The binder covers a surface of the target, a pyridoxamine 5'-phosphate oxidase family protein from Arenibacter, that consists mostly of β-strands with a few adjoining loops. All structures and binding outcomes here come from computation, not measurement.

Target sequence: MMKDINEAQCIEVLQNHCMGYLAYMDHDTPYVLPITYYYNPEEKCIISISGEGHKMRCIREHPSVALNVSNKSSLKDWQSVMVHGEVEEIKGSNSKYQLHQFLQGVKRISGNNKENVNLQFISDFSSKNTEGGTSVVYRIKIKEITGKQRKPK

Starting binder, a 74-residue minibinder: DEEEEEIEEMFEDVLEVAENLLGRQPKLLESLLKFLKSPEGRKKAIEIIRNALKNGEMPVIAFYKIYKAFKKAQ

Here is the predicted structure of the unmutated complex.
């Protein structure tokens, strides 16, 4: 049976996972790709990291994005959360703080739920950003969050 | 029935993604909505959504496939 879940339930899904699909636009062409993220409950925003490239160039020109996160056990037992938001790059000293929060959060969450997170890539990204590399730390400011679930009878 | 209700639920999710992503491109959004209201467009969107439900695909992926169908119809 499929039904809506409330905001608190949506946030619980976000907090317990660190992988999702991000949708963004390149002019009139959509792209959807996986990202690793961390939901920061104190700031009520989503933190993620990226290298410079097509995604960040497109998002700088059109910051509206959608993030779809799921907790799926089977075709008949799942939760799906949709976040509608706008991306904001984090710069300066706050970038280092948010990167630290992201790394600690992802490490904890991926260990708990066994999500397939590439921890070596994330560690390598952190080293470059700490040394003043060209890596990007960004947040998704949440405009709307909705969710649905299907549970076995 | 349950399949029809689930198709409507995912269609709503797809429309919400479209409104979010294309909100600053109102003519493009209007064109997409017009396609989805047409008999051909609605039939194609329902087909994509039905397959997404069968395959356990997230609504954002269904949106992507529906948008590709829209562009081909242009």
């Amino acid at each position: 049976m499929m039904k809506d879940i409330n905001e608190a339930q949506c946030i619980e899904v976000l907090q317990n996972h660190c992988m999702g699909y991000l949708a963004y636009m390149d002019h009139d062409t959509p792209y959807v790709l996986p990202i690793t993220y961390y939901y920061n409950p104190e700031e009520k925003c989503i933190i993620s990291i990226s290298g410079e490239g097509h995604k960040m160039r497109c998002i700088r020109e059109h910051p509206s994005v959608a993030l779809n996160v799921s907790n799926k056990s089977s075709l008949k037992d799942w939760q799906s959360v949709m976040v509608h938001g706008e991306v904001e790059e984090i710069k300066g000293s706050n970038s280092k703080y948010q990167l630290h929060q992201f790394l600690q959060g992802v490490k904890r969450i991926s260990g708990n739920n066994k999500e397939n997170v590439n921890l070596q890539f994330i560690s390598d990204f952190s080293s470059k950003n700490t040394e003043g590399g060209t890596s990007v730390v960004y947040r998704i400011k949440i405009k709307e969050i909705t969710g649905k679930q299907r549970k076995p009878k | 029935d349950e399949e029809e209700e689930e198709i409507e639920e995912m269609f709503e999710d797809v429309l919400e993604v479209a409104e979010n992503l294309l909100g600053r491109q109102p003519k493009l959004l209007e064109s997409l909505l017009k396609f989805l209201k047409s008999p051909e467009g609605r039939k194609k969107a329902i087909e994509i959504i039905r397959n997404a439900l069968k395959n356990g695909e997230m609504p954002v992926i269904a949106f992507y496939k529906i948008y590709k169908a829209f562009k081909k119809a242009q």

At the start, binder helix 1 runs from target M2 and R150 past K148, M82 and H84 to M25. Helix 4 and the loop before it cover target Y21, P30, V32 and N68. Below, target residues are marked as such, and all others are the binder's. Each step modifies the best design so far and is compared with it. Replacements carry forward only where stated.

## Step 1: L21R+M58Q+K71D

L21 rests against target A23, M25 and V65, M58 lies on target Y21 and N68 to S70, and K71 forms a salt bridge with target D28. In this variant, the predicted interaction is greatly weakened. No reliable pose emerges. Two greasy side chains turn polar and an acid replaces an acid's partner, so any of the three could be responsible.

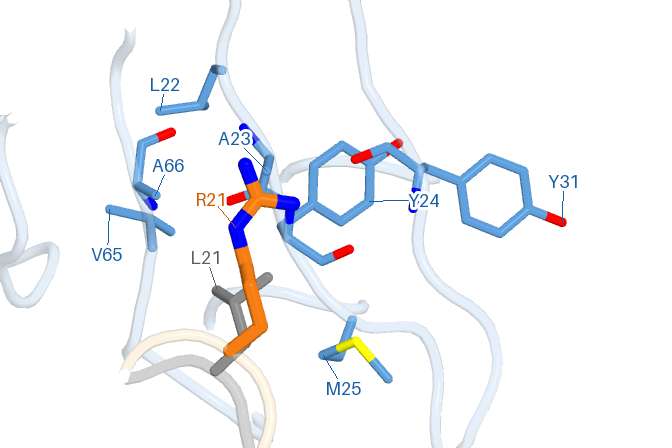
L21R near target A23, M25 and V65, with the old side chain gray, the new one orange and target residues blue. In every panel, a dashed line is a polar contact in that particular model; some don't hold up in repeat predictions, and the text doesn't count them.

## Step 2: E16R

E16, on helix 1, only grazes target H84 and T146. Set against the best design so far, E16R is predicted to bind far better. The arginine forms a salt bridge with target E144, and putting a long, positive side chain near that acid probably explains the gain. E16R carries forward.

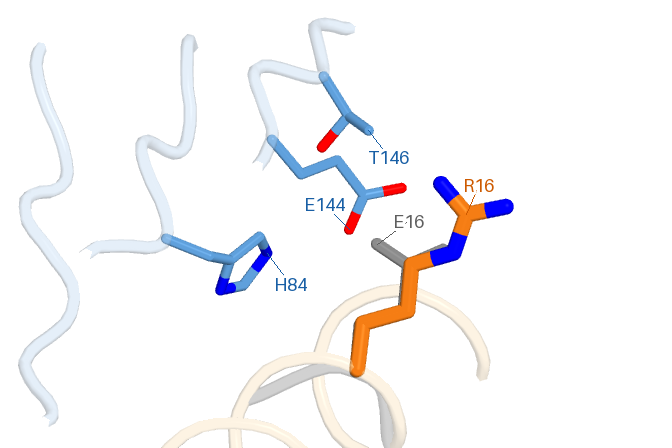
E16R with target H84, E144 and T146.

## Step 3: L28T

L28, on helix 2, leans on target D28. What L28T produces is weaker predicted binding. Threonine makes no lasting contact, probably because it is too short to reach the target's loop.

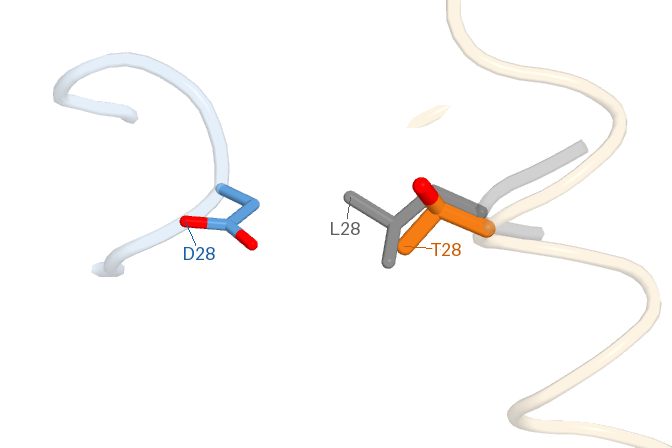
L28T with target D28.

## Step 4: I61Q

I61, on helix 4, brushes target V32. One would expect the I61Q variant to bind much more weakly. Glutamine only skims target Y21, and V60 moves from target V32 to A23. Despite new contacts elsewhere, a polar group may sit poorly in this nonpolar patch.

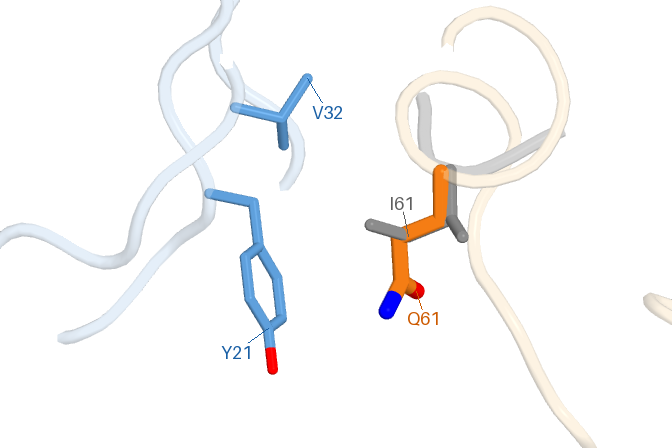
I61Q with target Y21 and V32.

## Step 5: E12A+L22R+Q25E

E12 hardly meets target K148, L22 rests on target M25, and Q25 hydrogen-bonds to the backbone of target H27. The modelled interaction is greatly weakened in this variant. It has no dependable pose. A charge against the methionine or an acid near target D28 could be costly, but the effects cannot be separated.

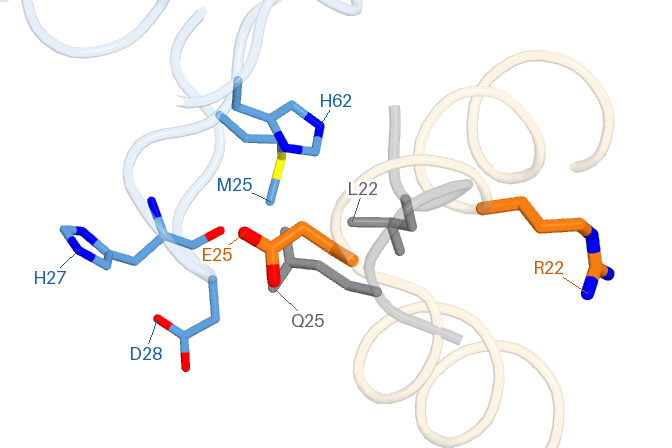
Q25E and L22R with target M25, H27, D28 and H62.

## Step 6: P59N

P59, at the start of helix 4, lightly touches target N68, S80 and M82. P59N comes out worse in predicted binding. The new residue makes a backbone hydrogen bond to target N68, but N20 loses its bond to target H84 and M58 leaves target S70. Proline's rigidity may help position its neighbours.

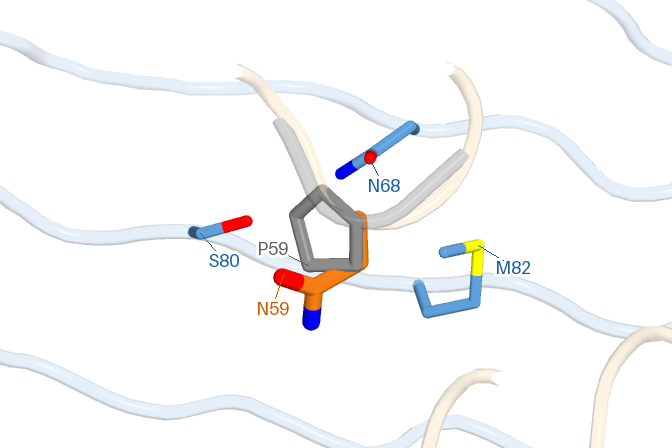
P59N with target N68, S80 and M82.

## Step 7: M10V

M10, on helix 1, makes only glancing contact with target M2. The result of M10V is tighter computed binding. Valine has no persistent target contact, though R16 now lies against target H84. The contacts do not clearly explain the gain, which may be indirect. M10V carries forward.

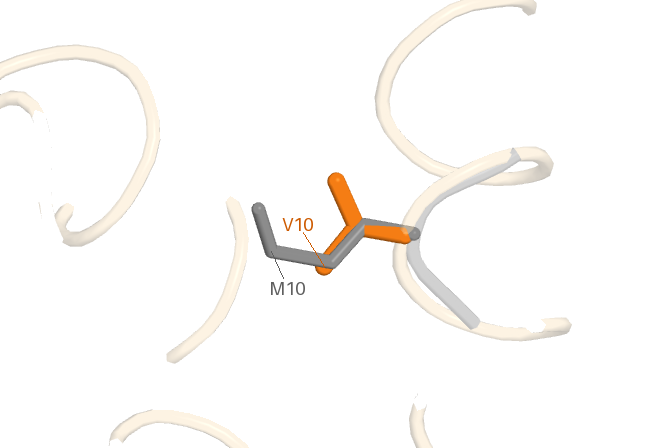
M10V, with no target residue close enough to be drawn.

## Step 8: Y64L

Y64, on helix 4, covers target P30 and V32. The Y64L variant is expected to bind more weakly. Leucine touches the same two residues, so the contacts leave the loss unexplained.

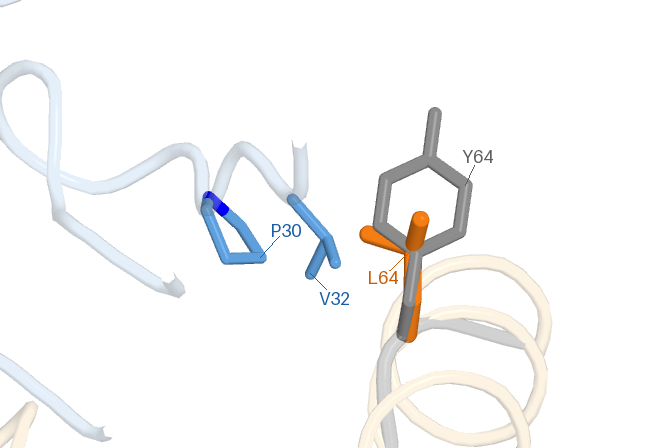
Y64L with target P30 and V32.

## Step 9: E6V

E6, early in helix 1, lies against target M2 and forms a salt bridge with target R150. With E6V, the predicted interaction is greatly weakened. Valine keeps the methionine contact but cannot pair with the arginine, which is the likely cost. Farther away, R24 also loses a salt bridge with target E86.

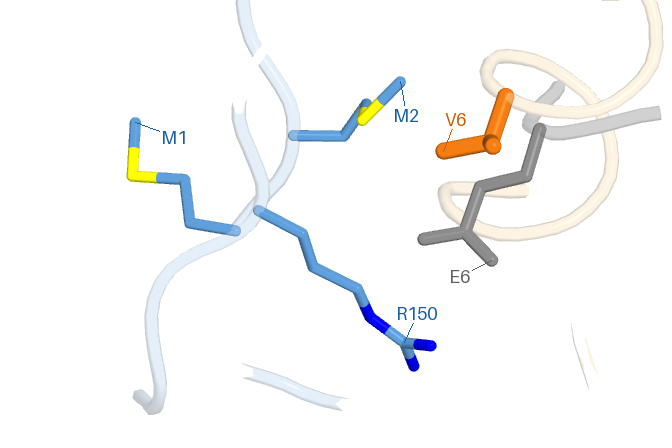
E6V with target M1, M2 and R150.

## Step 10: E6D+N20W+M58E

E6 pairs with target R150, N20 hydrogen-bonds to target H84 and the backbone of V65, and M58 spans target Y21 and N68 to S70. Next to the best design so far, this variant is predicted to bind far worse. It settles into no trustworthy pose. The shorter acid, the bulky ring and the charge at position 58 are all possible causes.

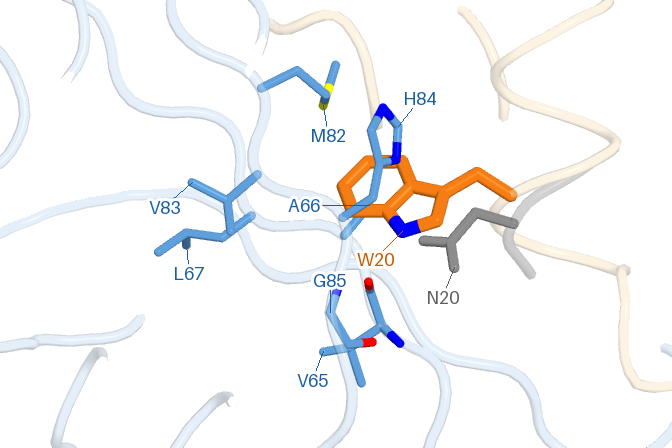
N20W with target V65, M82, V83 and H84.

## Step 11: E6V+N55W+P59T

E6 meets target M2 and R150, N55 on helix 3 grazes target K72 and L75, and P59 skims target N68, S80 and M82. Together the replacements produce much weaker predicted binding. Tryptophan finds little to touch, while threonine meets target M82 and bonds through its backbone to target N68. The R150 bridge is gone again, and step 9 suggests that E6V could account for the loss alone.

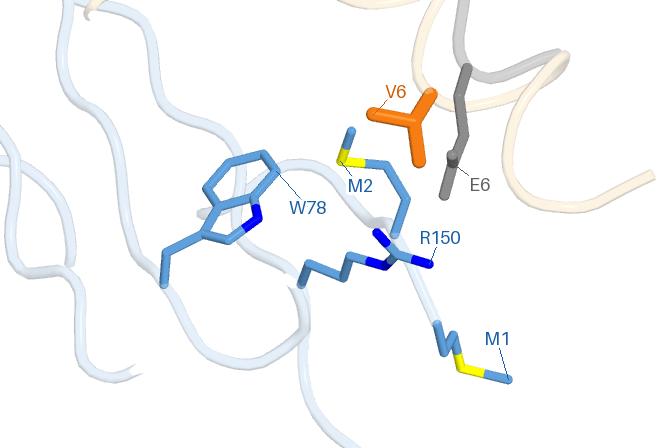
E6V with target M1, M2, W78 and R150.

## Step 12: N20W

N20, on helix 1, lies against target H84 and hydrogen-bonds to it and to the backbone of target V65. One would expect the N20W variant to bind much more weakly. The binder adopts a different pose, with the tryptophan on target S80, M82 and T146 to K148. In this design, the original pose probably cannot accommodate the large ring.

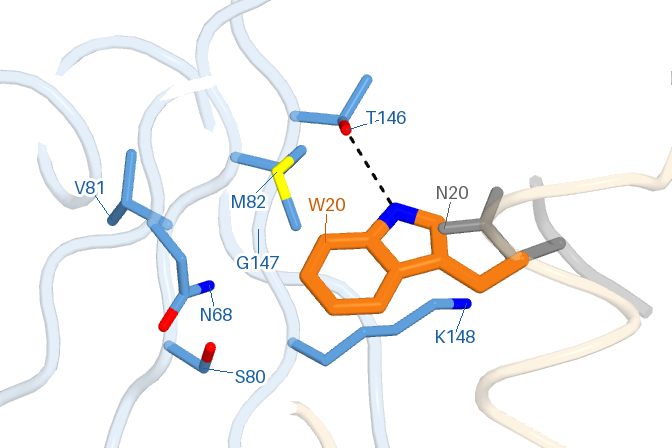
N20W with target S80, M82, T146 and K148.

## Step 13: N20W+Y64V+Y67F

N20 bonds to target V65 and H84, and Y64 covers target P30 and V32. Y67 rests on target D28 and P30 and hydrogen-bonds to the backbone of the former. In this variant, the predicted interaction is strengthened.

The tryptophan lies across target M82, V83 and H84 and hydrogen-bonds to target E144. R16 gives up its bridge to that acid and moves onto target M82 and T146, and D13 also reaches target M82. V64 and F67 keep their predecessors' packing partners, though F67 has no hydroxyl for the hydrogen bond. Since N20W fares badly alone, the smaller helix 4 side chains may let the binder settle in a way that suits the ring. All three carry forward.

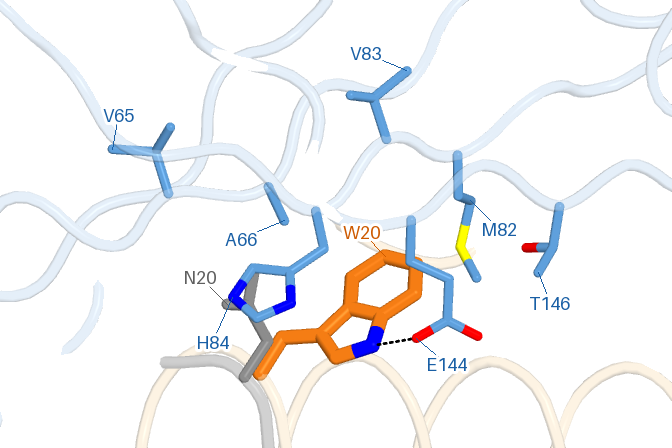
N20W with target M82, V83, H84 and E144.

## Step 14: W20S+Q25Y+K54V

W20 covers target M82 to H84 and E144, Q25 bonds to the backbone of target H27, and K54 brushes target L75. This combination comes out far worse in predicted binding. Tyrosine keeps the backbone bond and adds packing on target H27 and H62, while valine remains peripheral. Serine reaches only target H84, and D13 and R16 leave target M82. Uncovering that patch is a plausible cause, though W20S is not isolated.

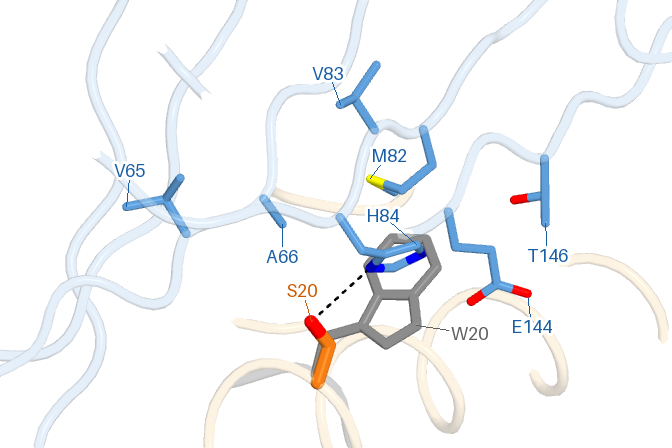
W20S with target M82, V83, H84 and E144.

## Step 15: R16Y

R16 lies along target M82 and T146, close to the like charge of target K148. What R16Y produces is much weaker computed binding. Tyrosine holds no stable contact, D13 leaves target M82, and W20 loses its bond to target E144. Arginine's long, flexible chain apparently fits beside the tryptophan better than a rigid ring does, even without a salt bridge.

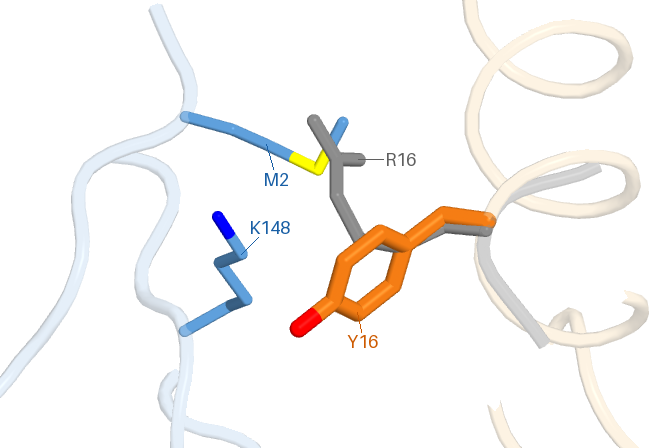
R16Y with target M2 and K148.

## Step 16: F63Y

F63, on helix 4, sits against target P30. The F63Y variant is expected to bind much more weakly. No convincing pose is found. The only addition is a hydroxyl, which may lack room or a bonding partner, either at the interface or within the binder.

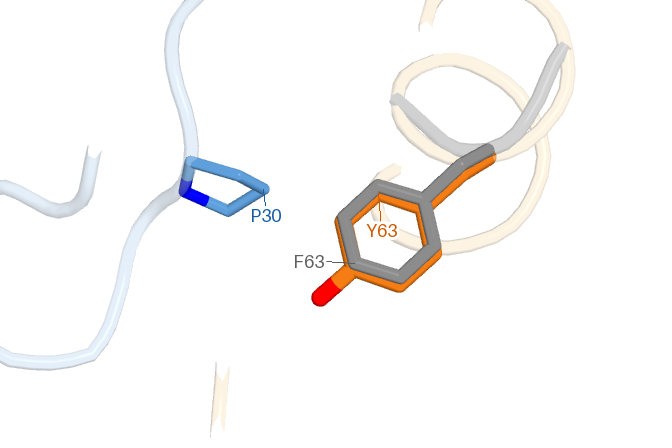
F63Y with target P30.

## Step 17: W20Y

W20 spreads over target M82 to H84 and hydrogen-bonds to target E144. With W20Y, the modelled interaction is greatly weakened. Tyrosine lies instead on target S64, H84 and G85, bonding to the backbone of the last, and D13 and R16 lose target M82. The indole's breadth and NH group therefore seem to matter more than aromaticity alone.

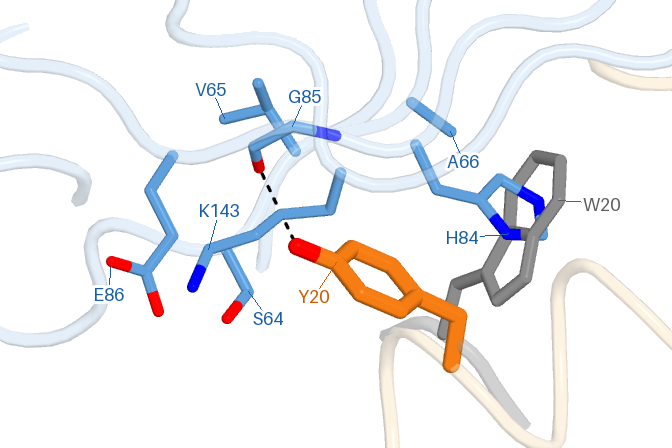
W20Y with target S64, H84 and G85.

## Step 18: V64Y

V64 touches target P30 and V32. Against the best design so far, V64Y is predicted to bind far worse. Tyrosine meets the same residues, yet on helix 1, D13 and R16 leave target M82 and R16 leaves target T146. This isolates a benefit of valine alongside W20 and F67, and suggests that bulk on helix 4 affects how helix 1 sits.

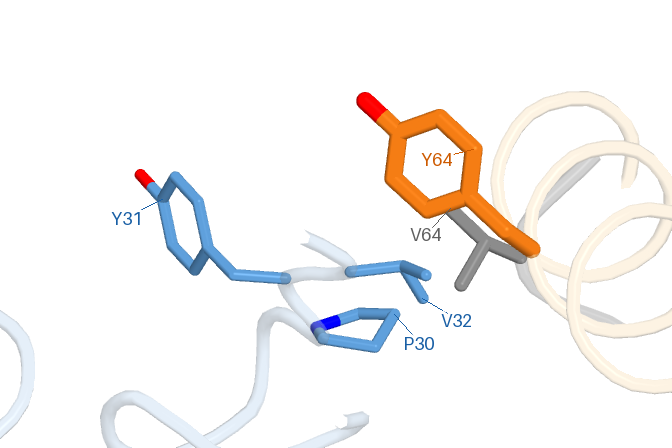
V64Y with target P30, Y31 and V32.

## What the target wants from a binder

The best design overall is that of step 13, carrying M10V+E16R+N20W+Y64V+Y67F. It is predicted to bind far better than the starting binder, with a confidently modelled interface.

Final binder: DEEEEEIEEVFEDVLRVAEWLLGRQPKLLESLLKFLKSPEGRKKAIEIIRNALKNGEMPVIAFVKIFKAFKKAQ

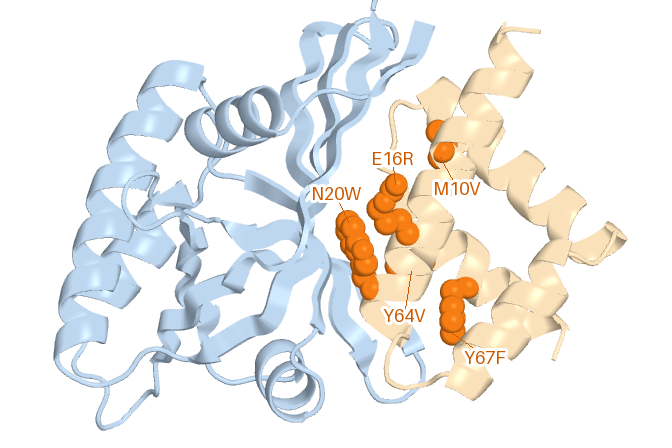
The final complex, with the target pale blue, the binder pale orange and side chains that differ from the start shown as orange spheres.

On helix 1, the predictions favor glutamate at position 6 for target R150, valine over methionine at 10, and arginine at 16. Tryptophan at 20 is favored over target M82, H84 and E144, but only in the design that also has V64 and F67. E9 and D13 pair with target K148, and L21 and L22 cover target M25, though none of these four is tested singly.

Elsewhere, the predictions favor leucine at 28 to reach target D28, proline at 59, and nonpolar I61, F63 and V64 against target Y21, P30 and V32. M58, F67 and the bridge from K71 to target D28 round out this side, without individual tests.

The changes to avoid, on these predictions, are removing the acid at 6, putting polar groups at 61 or 63, and using tyrosine at 16 or 20, or at 64 once W20 and F67 are present. Size preferences at 20 and 64 appear linked, so those positions are best judged together.